The target is a helix-turn-helix transcriptional regulator from Staphylococcus.

Target sequence: MKKGNKNFKLSNIRERNGFTQQKTADLLHITKQTYNSKENGHTDFTSTEMIKIAKTFNESLDTLFWEEKDNENVKRVV

Starting antibody Fv, numbered sequentially along its heavy (H:) and light (L:) chains: VH: QVQLVQSGAEVKKPGASVKVSCKASGYTFTNHGINWVRQAPGQGLEWMGEILIKSGITYYDEKFQGRVTMTRDTSISTAYMELSRLRSDDTAVYYCARRELRKSISPDYWGQGTTVTVSS VL: DIQMTQSPSFLSASVGDRVTITCRASQSVEDELAWYQQKPEKAPKRLIYKASNLDSGVPSRFSGSGSGTEFTLTISSLQPEDFATYYCQQSDSIPSTFGQGTKLEIK

Predicted starting complex, target first:
């Protein structure tokens, strides 16, 4: 089982479009539980699911799914 | 103010198609969804589907499988609903209704309705 | 599909009465429940969104409550202009569904 990081960009954009997790799951033809697992990073979206989400919310795949972890971050403590 | 103005009443024969228009004004058309809801004479409200205006993405009630198409033309702020292979039980008032994406999932402003009568 | 069941289907009441209409969902819709008023020959008008939020310009005698599967619309002191048909709508799931309606008439 994959330990996940919640995709906050996806979650925020989904809410701004007026989509609940249930409604988004319905759009993708998956269960709410499966959608929740994917949004929380425990399982991966398929490429087809990612494309559907990006088109639905009118966002780029990079905006929704590109994870950039910035660990060298000098802005962290100064 | 927000206004949704729909096309006029239609009389159709069974097997035909109808295309209802819904012209929006008073708000930024592309930042919203348009729902289509119908009401048969003396009956309740029945949701048909929604189009997200910016993306053009649609999703429908499965009940209308293969018969409904929702489109839009952003250059004239107009949404369309086309229902094909009409039956007598498609006789209803058809409403368009705006959904503000950020606030709510339910529609807020409604058009005046378009009466579609299907008779032989 | 989520079935929405309103009760009562028909209600007779007098001006000044307190009126309560109930809407039950066949499964949880969280707070994604709206209430509409419809007068004859007119489009529906939204009164309440997200279970309890009053739309702008709607009189404060209208209120909504509930979450999950059970919701209520309350009119605290009925006015002559409130005689209409009322609908609930869930929008948590596709397809979105309406209750069958509650017709509120003058006693």
């Amino acid at each position: 089982m994959k330990k996940g990081n919640k995709n906050f960009k996806l979650s925020n954009i989904r809410e701004r479009n007026g989509f609940t997790q249930q409604k988004t799951a319905d759009l993708l033809h998956i269960t709410k539980q499966t959608y929740n697992s994917k949004e929380n990073g425990h399982t991966d979206f398929t490429s087809t699911e990612m494309i559907k989400i990006a088109k639905t919310f009118n966002e780029s795949l990079d905006t929704l799914f590109w994870e950039e972890k910035d660990n060298e971050n000098v802005k962290r403590v100064v | 103010q927000v206004q949704l103005v729909q096309s006029g009443a239609e009389v159709k024969k069974p097997g035909a198609s109808v295309k209802v228009s819904c012209k929006a004004s008073g708000y930024t058309f592309t930042n919203h969804g348009i729902n289509w809801v119908r009401q048969a004479p003396g009956q309740g409200l029945e949701w048909m589907g929604e189009i997200l205006i910016k993306s053009g993405i649609t999703y429908y009630d499965e009940k209308f499988q293969g018969r409904v198409t929702m489109t839009r033309d952003t250059s004239i702020s107009t949404a369309y609903m086309e229902l094909s292979r009409l039956r007598s039980d498609d006789t209803a008032v058809y409403y368009c209704a705006r959904r503000e994406l950020r606030k709510s999932i339910s529609p807020d402003y409604w058009g005046q309705g378009t009466t579609v009568t299907v008779s032989s | 599909d989520i079935q929405m069941t309103q009760s009562p289907s028909f209600l007779s009441a007098s001006v000044g009465d307190r009126v309560t209409i109930t809407c039950r969902a066949s499964q949880s819709v969280e707070d994604e429940l709206a209430w509409y008023q419809q007068k004859p020959e007119k489009a529906p008008k939204r009164l309440i969104y997200k279970a309890s939020n009053l739309d702008s310009g709607v009189p404060s005698r209208f209120s909504g409550s509930g979450s999950g599967t059970e919701f209520t619309l309350t009119i605290s002191s009925l006015q002559p202009e409130d005689f209409a048909t009322y609908y609930c709508q869930q929008s948590d799931s596709i397809p979105s569904t309406f209750g069958q309606g509650t017709k509120l008439e003058i006693k």

All structures and binding effects here are computed by a model, and none is measured.

Q: What does H:R102G do in CDR-H3?

A: It is predicted to be harmless, and the starting design remains the reference for comparison. Arginine sits near target R16, another positive charge. Glycine removes that pairing and makes a backbone hydrogen bond with R16, but H:L101 loses its backbone bond to target G18. These effects may cancel.

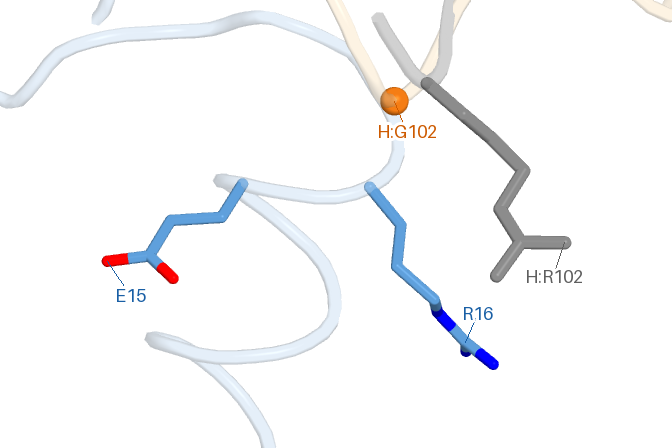
H:R102G beside target E15 and R16, with the old side chain gray, the new one orange and target residues blue. These views use one predicted model apiece and draw its polar contacts as dashes; only those that persist from model to model count as bonds in the text.

Q: How does H:I57V, in CDR-H2, affect binding?

A: It brings a predicted gain, and this design becomes the reference. Both isoleucine and valine rest against K55 and T56 in a target helix. Valine keeps the branched, hydrophobic shape with one carbon fewer and may fit more easily, though the unchanged contacts do not explain the gain.

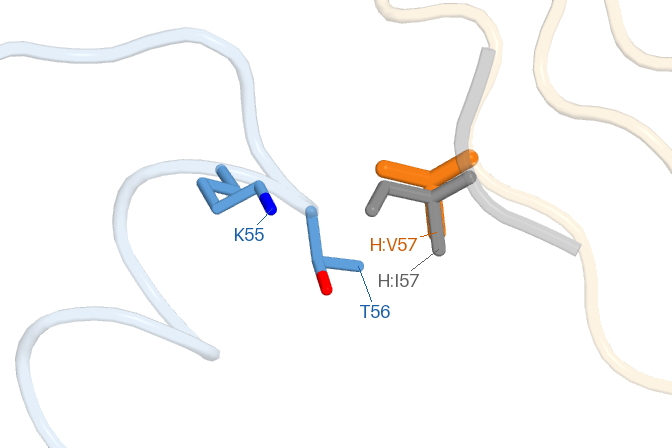
H:I57V next to target K55 and T56.

Q: What happens when H:Y59P in CDR-H2 is paired with L:S93K in CDR-L3?

A: The predicted loss is large, so neither is kept. The tyrosine lies against target F19, K23 and L27 and hydrogen-bonds to K23, whereas proline only grazes L27. L:K93 replaces serine's hydrogen bond to target D26 with a salt bridge and reaches Q22, while H:S55 gains contact with target T56. Losing the broad aromatic surface is the likelier cause, although the two mutations are not separated.

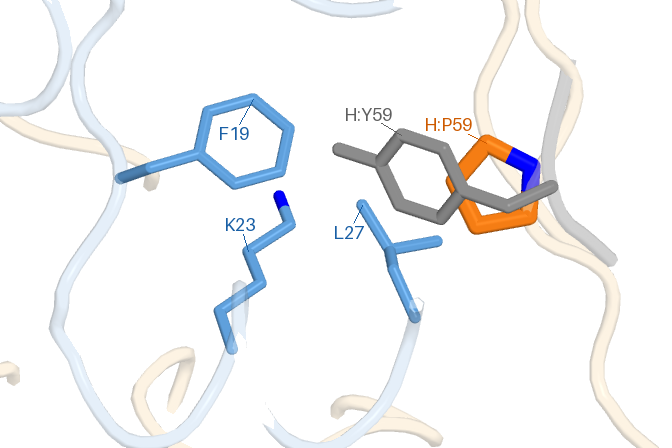
H:Y59P with target F19, K23 and L27.

Q: Does H:K54T in CDR-H2 make a difference?

A: Predicted binding is about the same, and the reference stands. Threonine touches N58 in a target loop just as lysine does, though H:Y59 loses contact with target L27. Neither lysine's length nor its charge seems essential here.

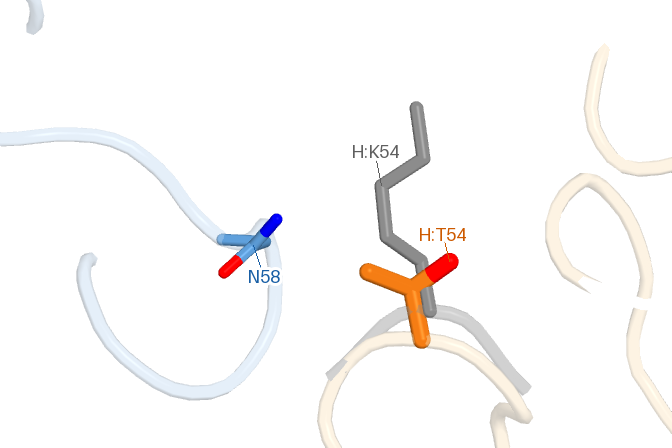
H:K54T beside target N58.

Q: What comes of lengthening an acidic CDR-L3 side chain with L:D92E?

A: The mutation is predicted to be harmless, but is not carried forward. Glutamate preserves the backbone hydrogen bonds to target T20 and K23 and the contact with Q22. It gives up aspartate's side-chain bond to T20, leaning on that residue instead and reaching target K32 for a salt bridge. The trade appears roughly even.

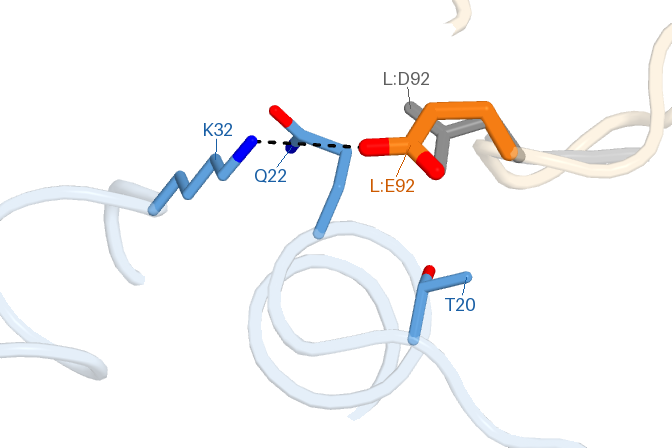
L:D92E among target T20, Q22 and K32.

Q: How does the design fare with H:L52K in CDR-H2?

A: It is far less likely to bind, by the model, and leucine stays. Leucine nestles against target F19 and T56. With lysine, the model cannot place the antibody reliably, so no new contacts can be described. A plausible reason is the cost of burying a charge against a phenylalanine ring.

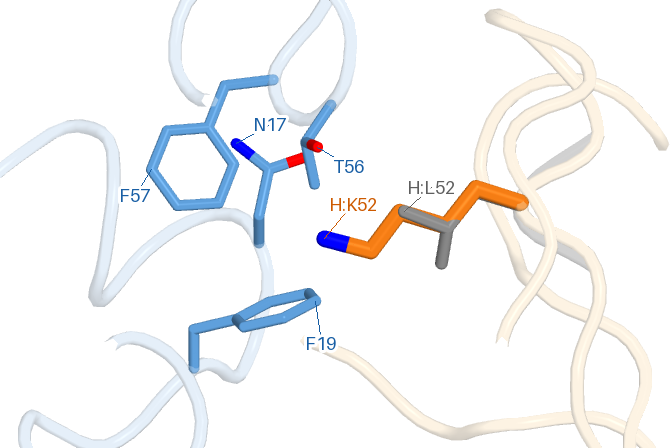
H:L52K laid onto the reference pose, with target N17, F19, T56 and F57.

Q: What if L:D92Y puts an aromatic ring in CDR-L3?

A: It is predicted to diminish binding sharply and is dropped. Tyrosine retains the backbone bonds to target T20 and K23, touches T20 and Q22, and hydrogen-bonds to K32. The side-chain bond to T20 disappears, as does the bond from L:S93 to target D26. Glutamate gives up the same T20 bond without penalty, so the ring's bulk or the missing negative charge is a better explanation.

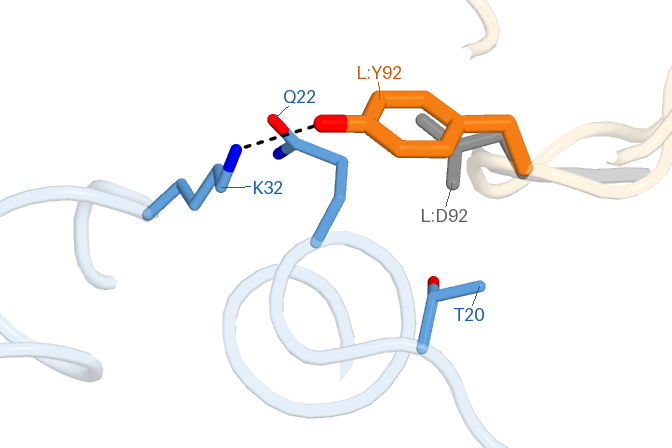
L:D92Y with target T20, Q22 and K32.

Q: What is the effect of H:S55H in CDR-H2 together with L:S91Q in CDR-L3?

A: The pair gives a predicted loss, leaving the reference unchanged. Histidine settles against target K55 and N58, where serine only brushes K55 and T56. Light-chain position 91 hardly meets target K23 with either side chain. Elsewhere, L:I94 picks up target L27, but H:E50 loses its salt bridge to target K23, and H:L52 and H:L101 part from target F19 and N17, respectively. Those losses may outweigh the additions, though neither mutation can be singled out.

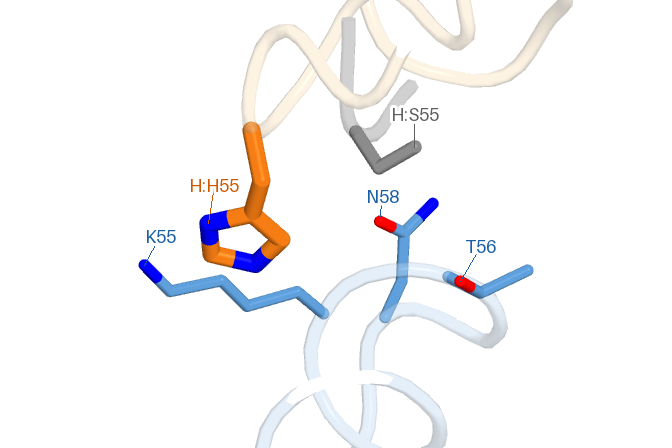
H:S55H near target K55, T56 and N58.

Q: And H:H32S in CDR-H1 combined with L:S93Y in CDR-L3?

A: Together they are predicted to boost binding, and both enter the reference. Heavy-chain position 32 has no consistent contact with the target before or after. In the light chain, serine's hydrogen bond to target D26 gives way to a tyrosine that both lies against and hydrogen-bonds to Q22, on the same helix. H:K54 loosens its contact with target N58. Tyrosine's ring and hydroxyl plausibly suit glutamine, but an indirect contribution from H:H32S cannot be excluded.

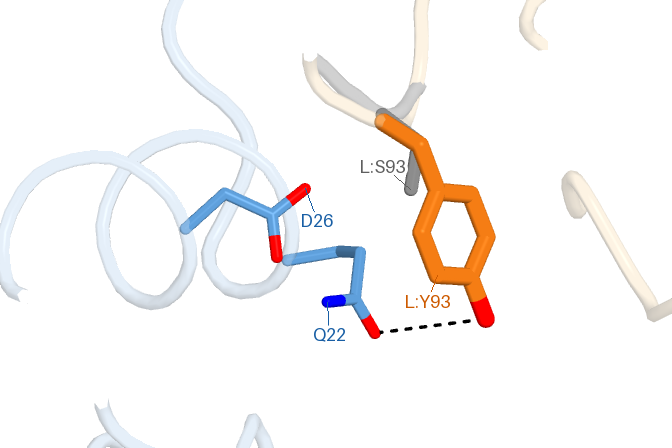
L:S93Y beside target Q22 and D26.

Q: How do H:S55Y in CDR-H2 and H:I105Q in CDR-H3 perform together?

A: They are predicted to be harmful, and neither is retained. Tyrosine makes fuller contact with target N58 than serine does. Isoleucine simply rests on target G18, while glutamine hydrogen-bonds to the G18 backbone and to K23, and touches T20. However, H:R99 shifts its bond from the backbone of target N17 to that of G18, H:L101 leaves N17, and the salt bridge from H:E50 to target K23 breaks. The new contacts seem to come at the expense of existing ones, with each mutation's share unknown.

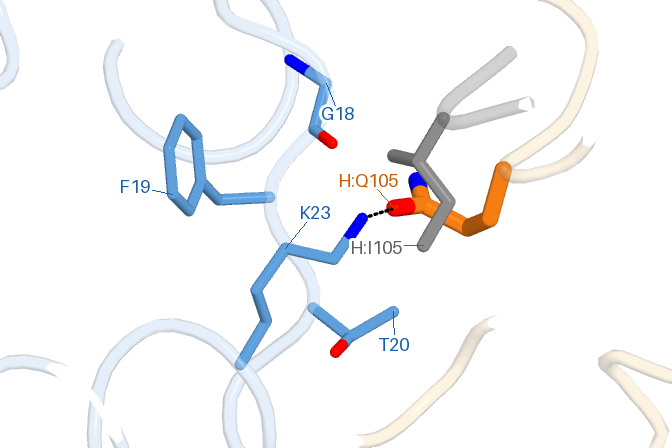
H:I105Q with target G18, F19, T20 and K23.

Q: What does L:D92Y do now that its neighbor is L:Y93?

A: Again there is a large predicted loss, and aspartate stays. In the reference it hydrogen-bonds to target T20, contacts Q22 and makes a backbone bond with K23. The tyrosine design yields no dependable arrangement of the complex. The ring appears poorly tolerated with either neighbor.

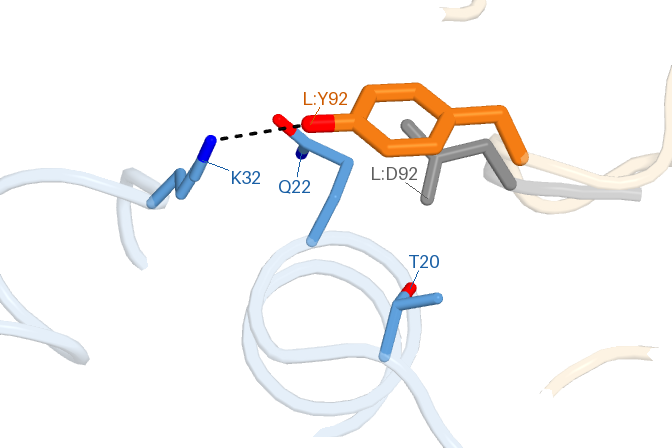
L:D92Y shown with target T20, Q22 and K32.

Q: Does H:T58A in CDR-H2 change the prediction?

A: It is predicted to be helpful and joins the reference. Neither threonine nor alanine makes lasting contact with the target, but nearby H:S55 gains a hydrogen bond to the backbone of target T56. The smaller side chain may let the loop settle differently, improving the interface indirectly.

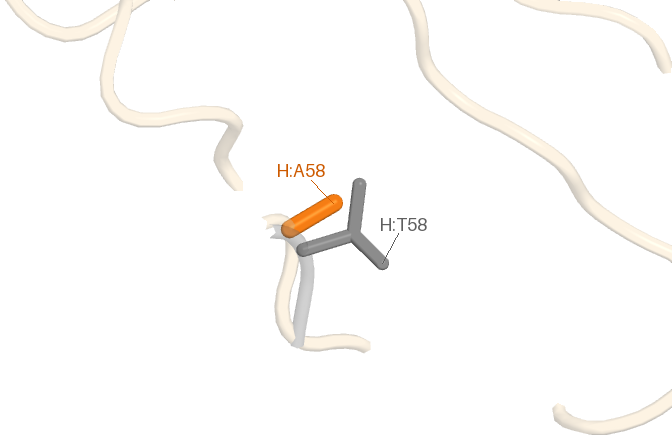
H:T58A, with no target residue close enough to be drawn.

Q: What follows from L:I94Y in CDR-L3?

A: By the model, this design is less likely to bind, so isoleucine remains. Both residues contact target K23 and D26 and bond to D26 through their backbone, but tyrosine touches F19 in place of L27. H:R99 and L:S91 gain hydrogen bonds to target G18 and K23, respectively. Meanwhile H:L52, H:S55 and H:Y59 lose their respective contacts with target T56, N58 and F19. The ring may compete with H:Y59 for F19 and unsettle CDR-H2.

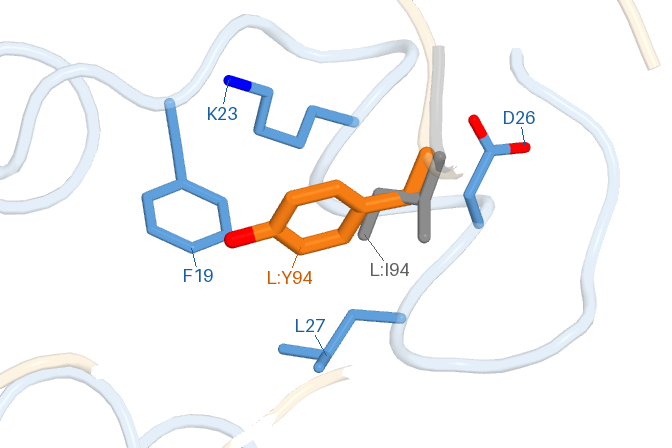
L:I94Y among target F19, K23, D26 and L27.

Q: How does shortening a CDR-H3 side chain with H:I105V turn out?

A: There is no clear predicted gain or loss, and the reference holds. Valine sits against target G18 as isoleucine does, suggesting that either branched hydrophobic residue can cover this part of the target loop.

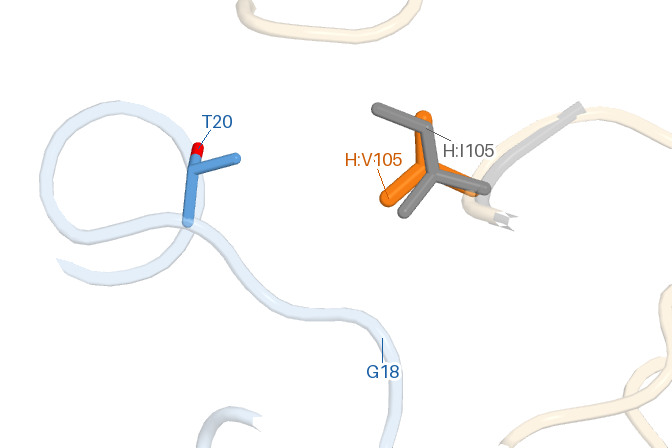
H:I105V next to target G18 and T20.

Q: What about H:K54H in CDR-H2?

A: It is predicted to be harmless, without displacing the reference. Lysine now only skims target N58. Histidine hydrogen-bonds to target N17, lies against F57 and N58, and bonds to N58 through its backbone. The contacts do not explain why this richer network brings no predicted gain.

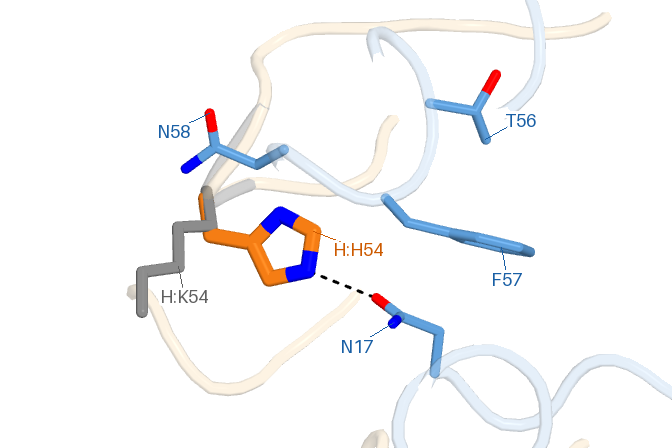
H:K54H with target N17, T56, F57 and N58.

Q: What happens when CDR-H2 carries both H:K54L and H:Y59D?

A: The combination is predicted to diminish binding and is set aside. Leucine sits more firmly on target N58 than lysine does. Aspartate, however, lacks tyrosine's contact with target F19 and its bond to K23, and scarcely reaches L27. H:S55 also loses contact with target N58, and L:I94 with target L27. Because position 54 tolerates other mutations, removing the tyrosine is the likelier cause, though it is not tested alone.

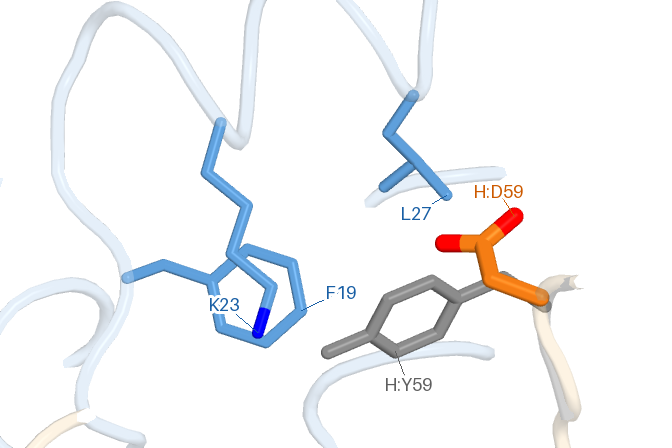
H:Y59D beside target F19, K23 and L27.

Q: How does H:S55T in CDR-H2 fare alongside L:D92Y in CDR-L3?

A: The result is a large predicted loss, and both are discarded. In the reference, H:S55 bonds to the backbone of target T56 and touches N58, while L:D92 engages target T20, Q22 and K23. The mutated complex is too uncertain for its contacts to be read. L:D92Y is strongly harmful alone in earlier predictions and could account for this, leaving the effect of H:S55T unknown.

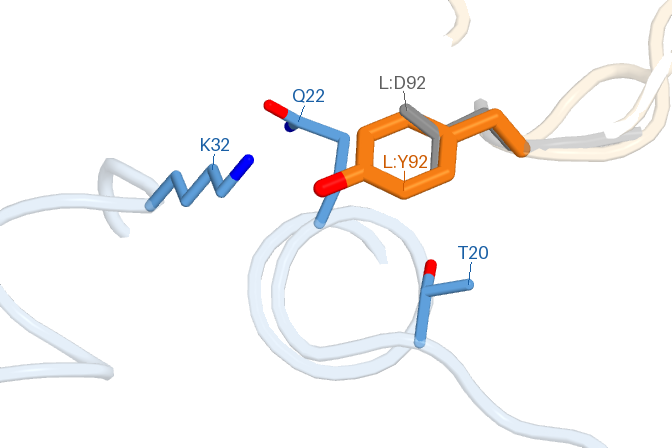
L:D92Y laid onto the reference pose, with target T20, Q22 and K32.

Q: What does reversing a CDR-H3 charge with H:R99E do?

A: It is predicted to be harmful, so arginine is kept. Arginine hydrogen-bonds to the backbone of target N17 despite lying near the positive K23. Glutamate forms a salt bridge with K23 but gives up the N17 bond. H:K54 gains contact with target N58, while H:V57 loses target K55 and H:Y59 loses target L27. The backbone bond and surrounding packing apparently matter more than matching the charges.

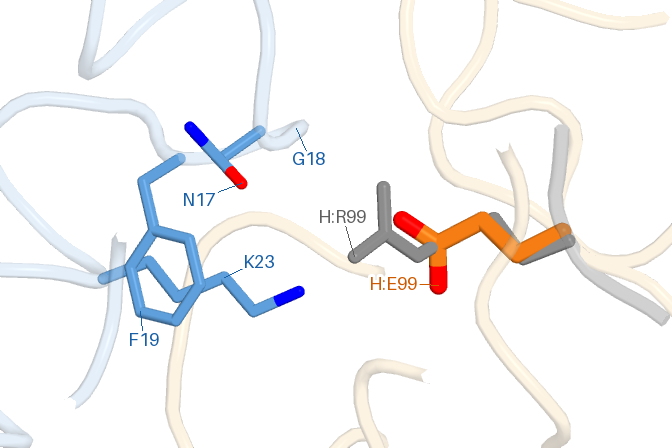
H:R99E with target N17, G18, F19 and K23.

The highest-ranked design carries H:H32S, H:I57V, H:T58A and L:S93Y. By the model, it is far more likely to bind than the starting design, and its interface is predicted with confidence.

Its sequence is: VH: QVQLVQSGAEVKKPGASVKVSCKASGYTFTNSGINWVRQAPGQGLEWMGEILIKSGVAYYDEKFQGRVTMTRDTSISTAYMELSRLRSDDTAVYYCARRELRKSISPDYWGQGTTVTVSS VL: DIQMTQSPSFLSASVGDRVTITCRASQSVEDELAWYQQKPEKAPKRLIYKASNLDSGVPSRFSGSGSGTEFTLTISSLQPEDFATYYCQQSDYIPSTFGQGTKLEIK

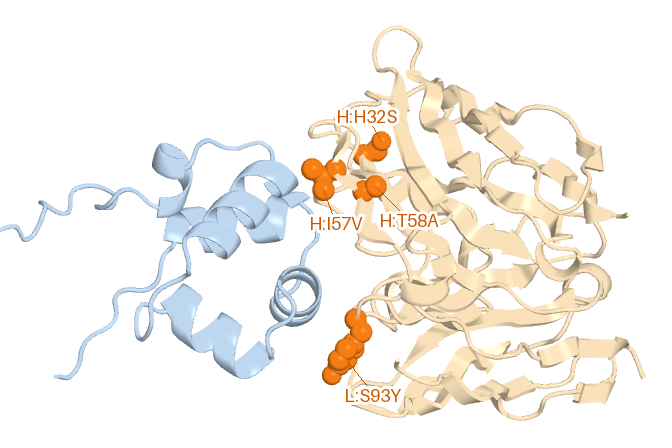
The whole final complex, with the target pale blue, the antibody pale orange and side chains that differ from the start as orange spheres.

For this target, the predictions favor hydrophobic and aromatic cover over F19, L27 and T56. H:L52, H:Y59 and L:I94 supply it, with a compact H:V57 against target K55 and T56. Small residues suit H:S55, which bonds to the target backbone, and H:A58, which seems to act indirectly.

Around target T20, Q22 and K23, they favor an acidic residue at light-chain position 92, either aspartate or glutamate. L:Y93 against target Q22 is also favored, at least in company with H:H32S. In CDR-H3, H:R99 and H:L101 hold target N17, while isoleucine or valine at heavy-chain position 105 covers target G18. Heavy-chain positions 54 and 102 tolerate the single mutations tried.

The predictions argue against lysine in place of H:L52, tyrosine in place of L:D92 or L:I94, and glutamate in place of H:R99. Paired mutations also caution against removing the ring of H:Y59 or enlarging H:S55. Added salt bridges and hydrogen bonds bring no assured predicted gain, especially when existing packing is lost along the way.